# Fitting a nanobody to a Dabb family protein

The starting design is a nanobody that lays its CDR2 along a strand of its target, a Dabb family protein, and rests CDR3 against the neighbouring helices.

Target sequence: MSIDLSKDGSSFVHHVFFYLKNPDNASAAEQLIDGLKKLTQVPTIQYYHIGLPAPTDRDVILGDYSISWLCLFKNLEEEEIYQSHPIHLKFIEECAHLWEKVEVFDSI

Starting design: DVQLVESGGGLVQPGGSLRLSCAASGFTFGDAMMGWFRQAPGKEREFIGAINLRYSIIYYAISERGRFTISRDNSKNTLYLQMNSLRPEDTAVYYCAASRILFGARRSPGFYDYWGQGTLVTVSS

This is the structural model for those sequences.
Amino acid sequence: MSIDLSKDGSSFVHHVFFYLKNPDNASAAEQLIDGLKKLTQVPTIQYYHIGLPAPTDRDVILGDYSISWLCLFKNLEEEEIYQSHPIHLKFIEECAHLWEKVEVFDSI
Amino acid sequence: DVQLVESGGGLVQPGGSLRLSCAASGFTFGDAMMGWFRQAPGKEREFIGAINLRYSIIYYAISERGRFTISRDNSKNTLYLQMNSLRPEDTAVYYCAASRILFGARRSPGFYDYWGQGTLVTVSS
């Protein structure tokens, strides 16, 4: 299914890249993915994608992250509600020990 | 009292690099959201990026993709902004900012309660 980002009500993209402390540990990746599945329940999320680096290798591609989390929100205000939502805060508390860093790119 | 002191600004040629520092005191360094902003003459403050120091979550404005990198040194309570491939339009006063609130409207200047005095970066031949 394709999402037309020009459609009324879905214009904020929140794209998150997780760098695990132990990227070769399958259990760590599974725990993070399970946490992200719970995070999908935040009601302001209009579309999401949980992904792994694609098997692409051109020089411009940044593929050294472990897990990609993509969300669409109606607008900036609904992404801010997501940030302070109890489900999101619980996700951080339970899963932050798994990653070395997280990089976030927001676009409109 | 919270204090933020930026340093590392100066005159640089186009294509050059600078690393800005923000020395922080008066709060627990690991329990803050800290941000970098810049303001060119006649313009509003522009968000560059932020870091949630507690959870190691780094946020970048889309326009800074690939040129600017945020890092920190916890032993020195210092936040850094590495700026590469500088262009004349990067000329501005650069500010660091801090909030004890760990989640919220991090791109808005109003989210941050504490600000440094700024450091001037001039990109000119």

All structures and effects on binding described here are computed, not measured. Residues are numbered sequentially along each chain, without an antibody numbering scheme.

The binder's Ser56, Ile58 and Tyr60 pair backbone to backbone with the target strand at Val102 and Val104. Binder Tyr55 and Ile57 pack into a hydrophobic area beside it, while Phe103, Ala105 and Arg106 of CDR3 meet the helices.

## The CDR2 strand

Problem: Do Ile57→Thr in CDR2 and Gly104→Ile in CDR3 together raise predicted binding?

Solution: They don't; they lower it. In the starting design, Ile57 packs against the target's Trp99 and Val102, and Gly104 grazes its Gln83. The mutant cannot be placed reliably on the target. A smaller, polar threonine may suit that hydrophobic spot poorly, or isoleucine may restrict the loop; either change could be responsible.

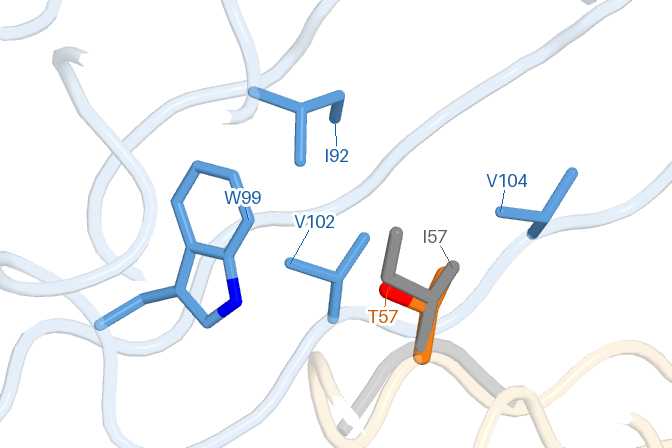
Ile57→Thr, overlaid on the earlier pose, with the old side chain gray, the new one orange, and target Ile92, Trp99, Val102 and Val104 blue. Dashes in these pictures mark polar contacts in a single prediction; the description keeps to bonds found in a majority of the models.

Problem: If we introduce Ser56→Ile and Ile58→Arg, should we expect the binder to improve?

Solution: No, expect a decline. Both original residues hydrogen-bond to the target strand through their backbones, and the mutant has no dependable binding pose. Arginine might be repelled by the target's Lys101, or isoleucine might crowd position 56, but the effects cannot be separated.

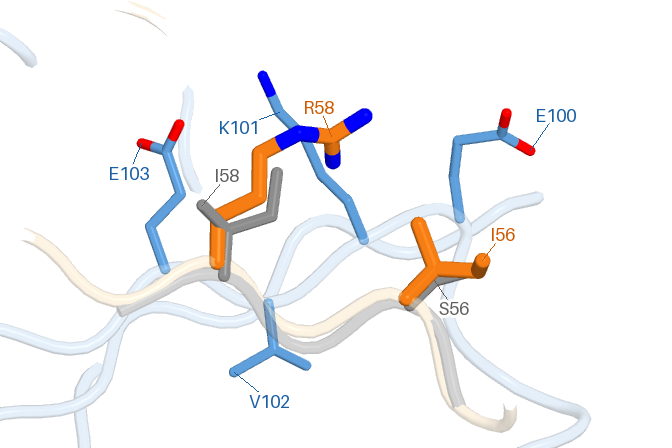
Ser56→Ile and Ile58→Arg, overlaid on the earlier pose beside target Glu100, Lys101, Val102 and Glu103.

Problem: Does Ile57→Trp favour or disfavour binding?

Solution: It is predicted to disfavour binding. Isoleucine fits against the target's Trp99 and Val102, whereas tryptophan leaves the arrangement of the complex uncertain. Hydrophobicity alone seems insufficient here, perhaps because the space is too tight for an indole ring.

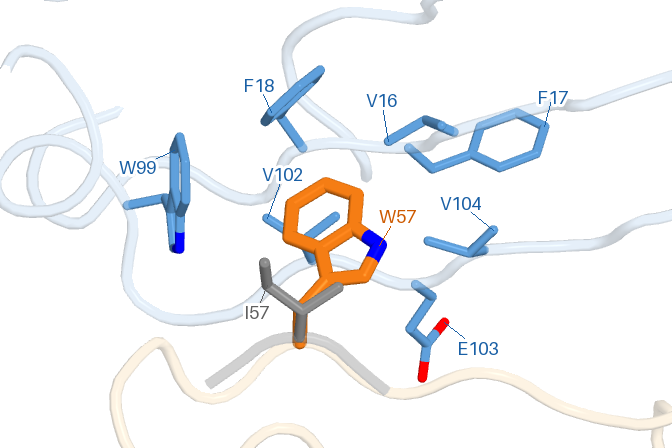
Ile57→Trp, overlaid on the earlier pose among target residues including Phe18, Trp99, Val102 and Val104.

## The helical face and the strand edge

Problem: Does Phe103→Leu in CDR3 raise predicted binding?

Solution: It doesn't; it lowers it. The phenyl ring lies against the target's His88, Leu89 and Ile92, and with leucine no trustworthy pose emerges. A broad, flat ring probably covers this helical patch better than a smaller, branched side chain.

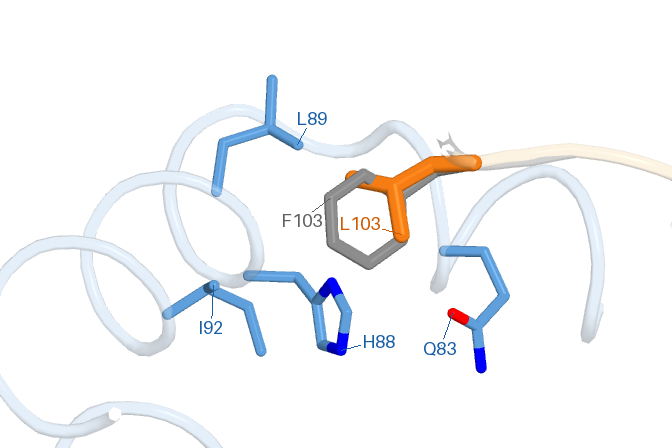
Phe103→Leu beside target Gln83, His88, Leu89 and Ile92.

Problem: Should we expect Ile58→His in CDR2 to improve the binder?

Solution: No, expect no meaningful difference. Histidine keeps the backbone bonds to the target's Val102 and Val104 and adds packing against its Glu103. Elsewhere, binder Arg107 gains a salt bridge to target Asp106. The contacts do not explain why these additions bring no benefit, and the starting design remains the best design so far.

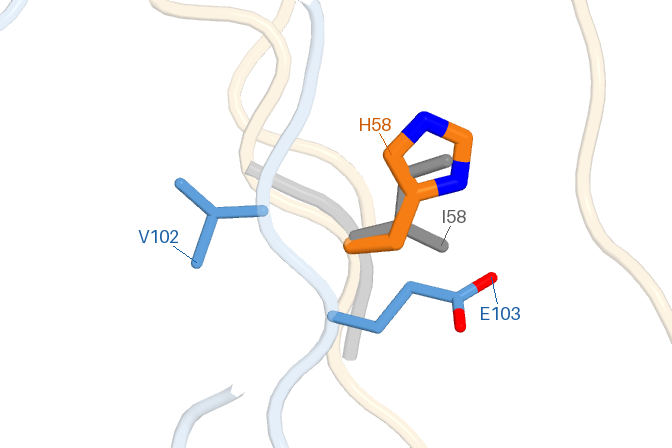
Ile58→His beside target Val102 and Glu103.

Problem: Is Ile58→Phe favourable or unfavourable for binding?

Solution: It is predicted to be favourable, and this mutant becomes the best design so far. The backbone pairing with target Val102 and Val104 persists, and the ring now rests on the target's Lys101 and Glu103. Charged residues have hydrocarbon stems, which phenylalanine may cover better than the smaller isoleucine or the more polar histidine.

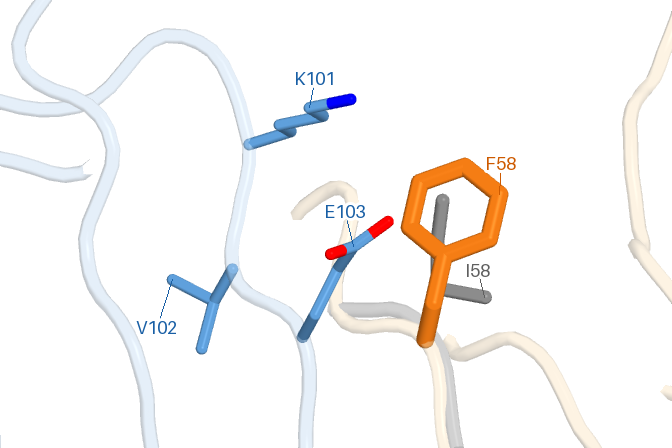
Ile58→Phe beside target Lys101, Val102 and Glu103.

Problem: With Phe58 carried forward, does Ala105→Arg in CDR3 raise predicted binding?

Solution: It doesn't; it lowers it sharply. Alanine sits against the target's Glu80, and the mutant finds no convincing position on the target. Although arginine could in principle pair with glutamate, the loop may lie too close to the helix to admit so long a side chain.

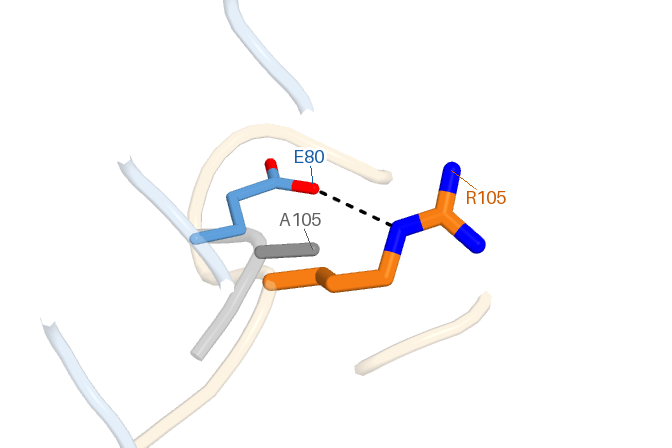
Ala105→Arg beside target Glu80.

## Around the target's Trp99 and Glu100

Problem: If we introduce Ser56→Asn in CDR2, should we expect an improvement?

Solution: Yes, improvement is expected, and Asn56 joins Phe58 in the best design so far. Serine touches the target's Lys101 and pairs with the backbone of its Val102. Asparagine preserves that pairing and adds a hydrogen bond to the backbone of target Glu100, plausibly because its amide reaches farther than serine's hydroxyl.

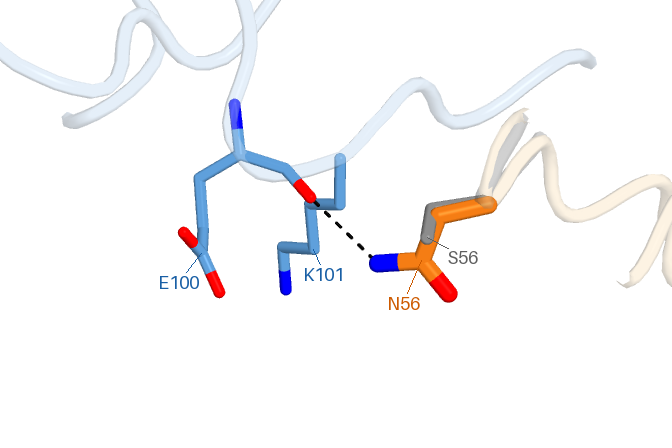
Ser56→Asn beside target Glu100 and Lys101.

Problem: Do Asn56→Asp and Gly104→Arg together favour or disfavour binding?

Solution: They strongly disfavour it in the prediction. Beforehand, Asn56 bonds to the target's Glu100 backbone and Gly104 only brushes its Glu80 and Gln83; afterwards, the pose is too uncertain to assign contacts. Aspartate lacks the amide's hydrogen-bond donor, and arginine adds bulk to CDR3 near the helix, so both may contribute.

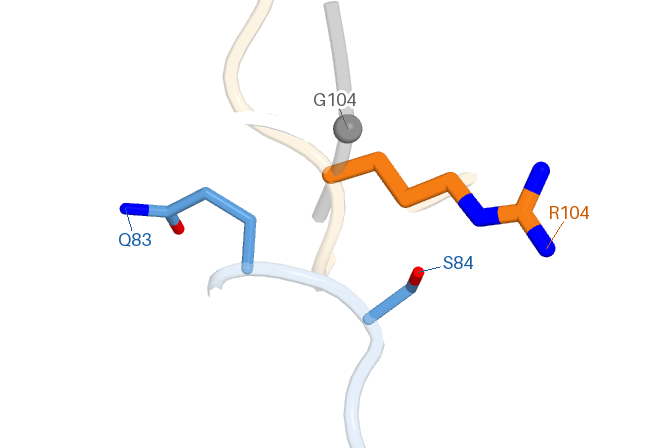
Gly104→Arg, overlaid on the earlier pose beside target Gln83 and Ser84.

Problem: Does Asn56→Tyr strengthen predicted binding?

Solution: It doesn't; it weakens it. Tyrosine retains the backbone pairing with target Val102 but gives up the bond to Glu100, and binder Ile57 loses its contact with target Trp99. The large ring seems to forfeit a polar contact while also disturbing its neighbour's packing.

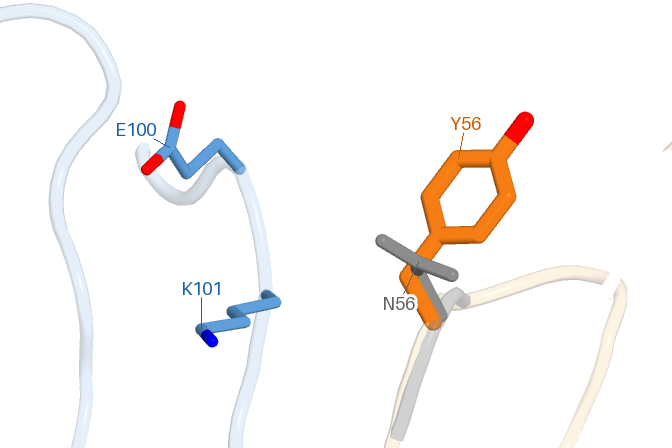
Asn56→Tyr beside target Glu100 and Lys101.

Problem: Should we expect a better binder from Tyr55→Phe with Ile57→Val, both in CDR2?

Solution: No, expect a steep decline. Tyr55 packs against the target's Ile92 and Ala96 and has a backbone hydrogen bond with Trp99, while Ile57 contacts target Trp99 and Val102. No reliable complex is predicted for the mutant. Losing just a hydroxyl and a methyl group at such cost suggests a close fit, though neither change is tested alone.

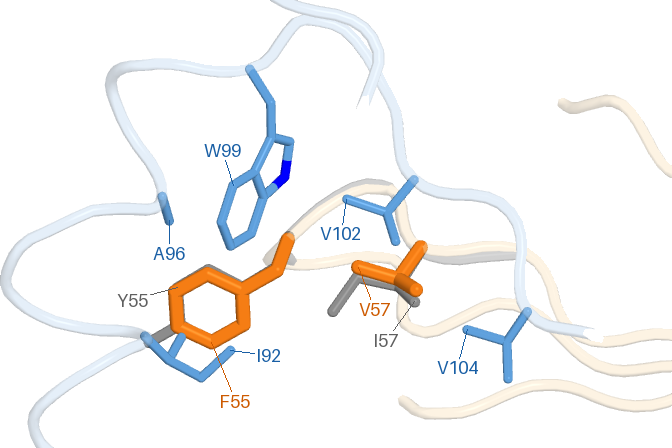
Tyr55→Phe and Ile57→Val, overlaid on the earlier pose beside target Ile92, Ala96, Trp99, Val102 and Val104.

## CDR3 and CDR2 among the target's acidic residues

Problem: Do Ala105→Gly and Arg107→Tyr in CDR3 favour or disfavour binding?

Solution: They are predicted to favour it greatly, and both enter the best design so far. Arg107's salt bridge to target Asp106 gives way to a tyrosine that hydrogen-bonds to Asp106 and packs against both it and target Leu76. Gly105 has only a glancing contact with target Glu80, where alanine packed, and binder Arg106 now also leans on target Gln83. Tyrosine may supply better packing while glycine lets the loop settle, but their shares of the gain are unknown.

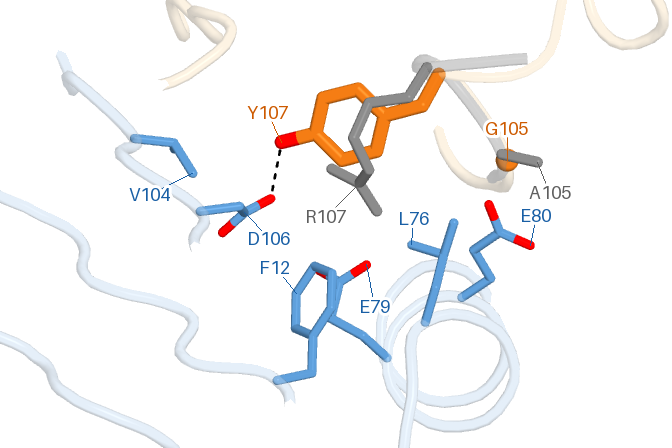
Ala105→Gly and Arg107→Tyr among target Phe12, Leu76, Glu79, Glu80, Val104 and Asp106.

Problem: Does Asn56→Asp on its own raise predicted binding?

Solution: It doesn't; it lowers it. Aspartate keeps the contacts with target Lys101 and Val102 but loses the hydrogen bond to the Glu100 backbone. New packing, of binder Phe58 on target Lys101 and binder Ile62 on target Asp106 and Ser107, does not compensate. Since aspartate and asparagine are similar in shape, the missing donor or the negative charge near Glu100 is the likely cause.

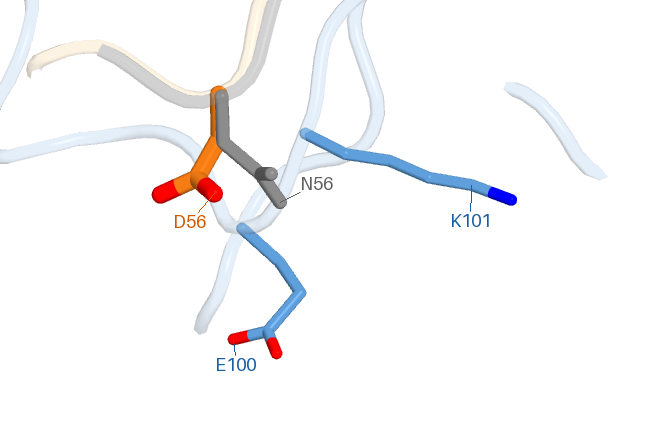
Asn56→Asp beside target Glu100 and Lys101.

Problem: If we introduce Phe58→Thr and Tyr107→Phe, should the binder improve?

Solution: No, expect a large decline. Phe58 rests on target Glu103 while pairing with the strand, and Tyr107 engages target Leu76 and Asp106. The mutant's placement is unresolved. It lacks both the ring at 58 and the hydroxyl at 107, and either loss could matter.

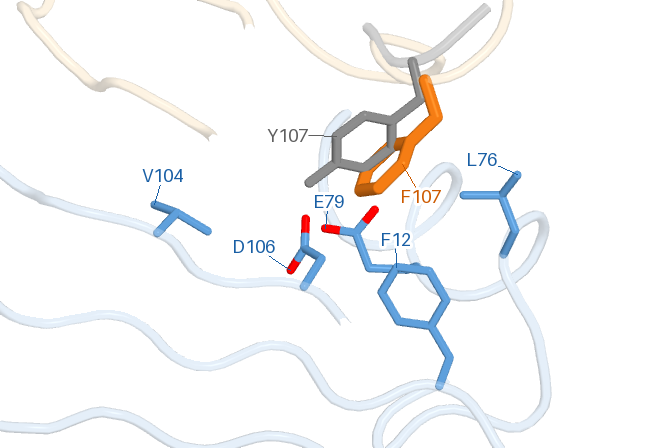
Tyr107→Phe among target Phe12, Leu76, Glu79, Val104 and Asp106.

Problem: Does Arg106→Ser in CDR3 help or hinder binding?

Solution: It is predicted to hinder binding. Arginine forms salt bridges with the target's Glu79 and Asp106 and lies against its Gln83, whereas serine makes no lasting contact. This acidic site appears to call for a long, positively charged side chain.

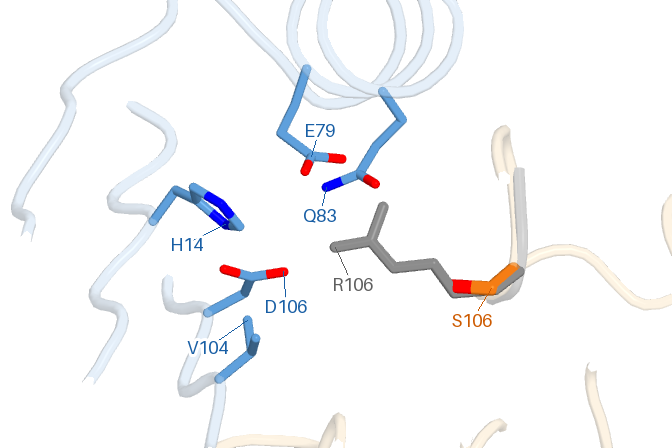
Arg106→Ser among target His14, Glu79, Gln83, Val104 and Asp106.

Problem: Do Phe58→Thr and Tyr107→Lys together raise predicted binding?

Solution: They don't; they lower it greatly. The binder gives up the rings that meet target Glu103, Leu76 and Asp106, and no credible pose results. Lysine could pair with Asp106, yet it does not rescue a design carrying Thr58. Both Thr58 mutants fare badly, but both also lose Tyr107, so threonine cannot be singled out.

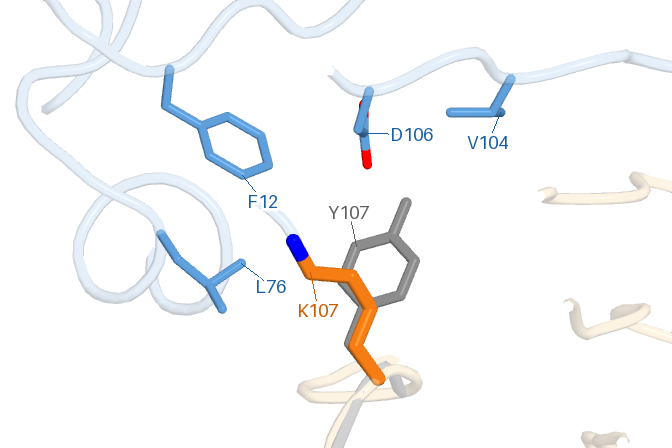
Tyr107→Lys, overlaid on the earlier pose beside target Phe12, Leu76, Val104 and Asp106.

## The whole interface

The best design overall carries Ser56→Asn, Ile58→Phe, Ala105→Gly and Arg107→Tyr. Its interface is modelled with confidence, and it is predicted to bind far better than the starting design.

Final design: DVQLVESGGGLVQPGGSLRLSCAASGFTFGDAMMGWFRQAPGKEREFIGAINLRYNIFYYAISERGRFTISRDNSKNTLYLQMNSLRPEDTAVYYCAASRILFGGRYSPGFYDYWGQGTLVTVSS

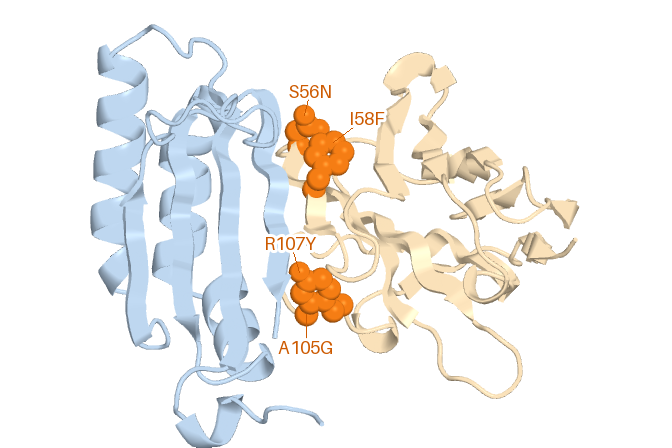
The final complex, with the target pale blue, the binder pale orange and the side chains that differ from the start as orange spheres.

The predictions favour a binder that pairs with the target strand through the backbones of positions 56, 58 and 60, with Tyr59 against target Val104, and Tyr60 and Arg65 against target Phe105. Along that stretch they prefer a neutral amide at 56, a phenyl ring at 58, and the original Tyr55 and Ile57 on the hydrophobic surface around target Trp99.

In CDR3, they favour an aromatic Phe103 on the helical patch, a positive Arg106 between target Glu79 and Asp106, and a small Gly105 together with Tyr107, which offers both packing and a hydrogen bond.

Single changes argue against aspartate or tyrosine at binder position 56, tryptophan at 57, leucine at 103, arginine at 105 and serine at 106. Enlarging Gly104, trimming Tyr55 and Ile57, or putting threonine or arginine at 58 also looks unfavourable, though that evidence comes only from paired changes.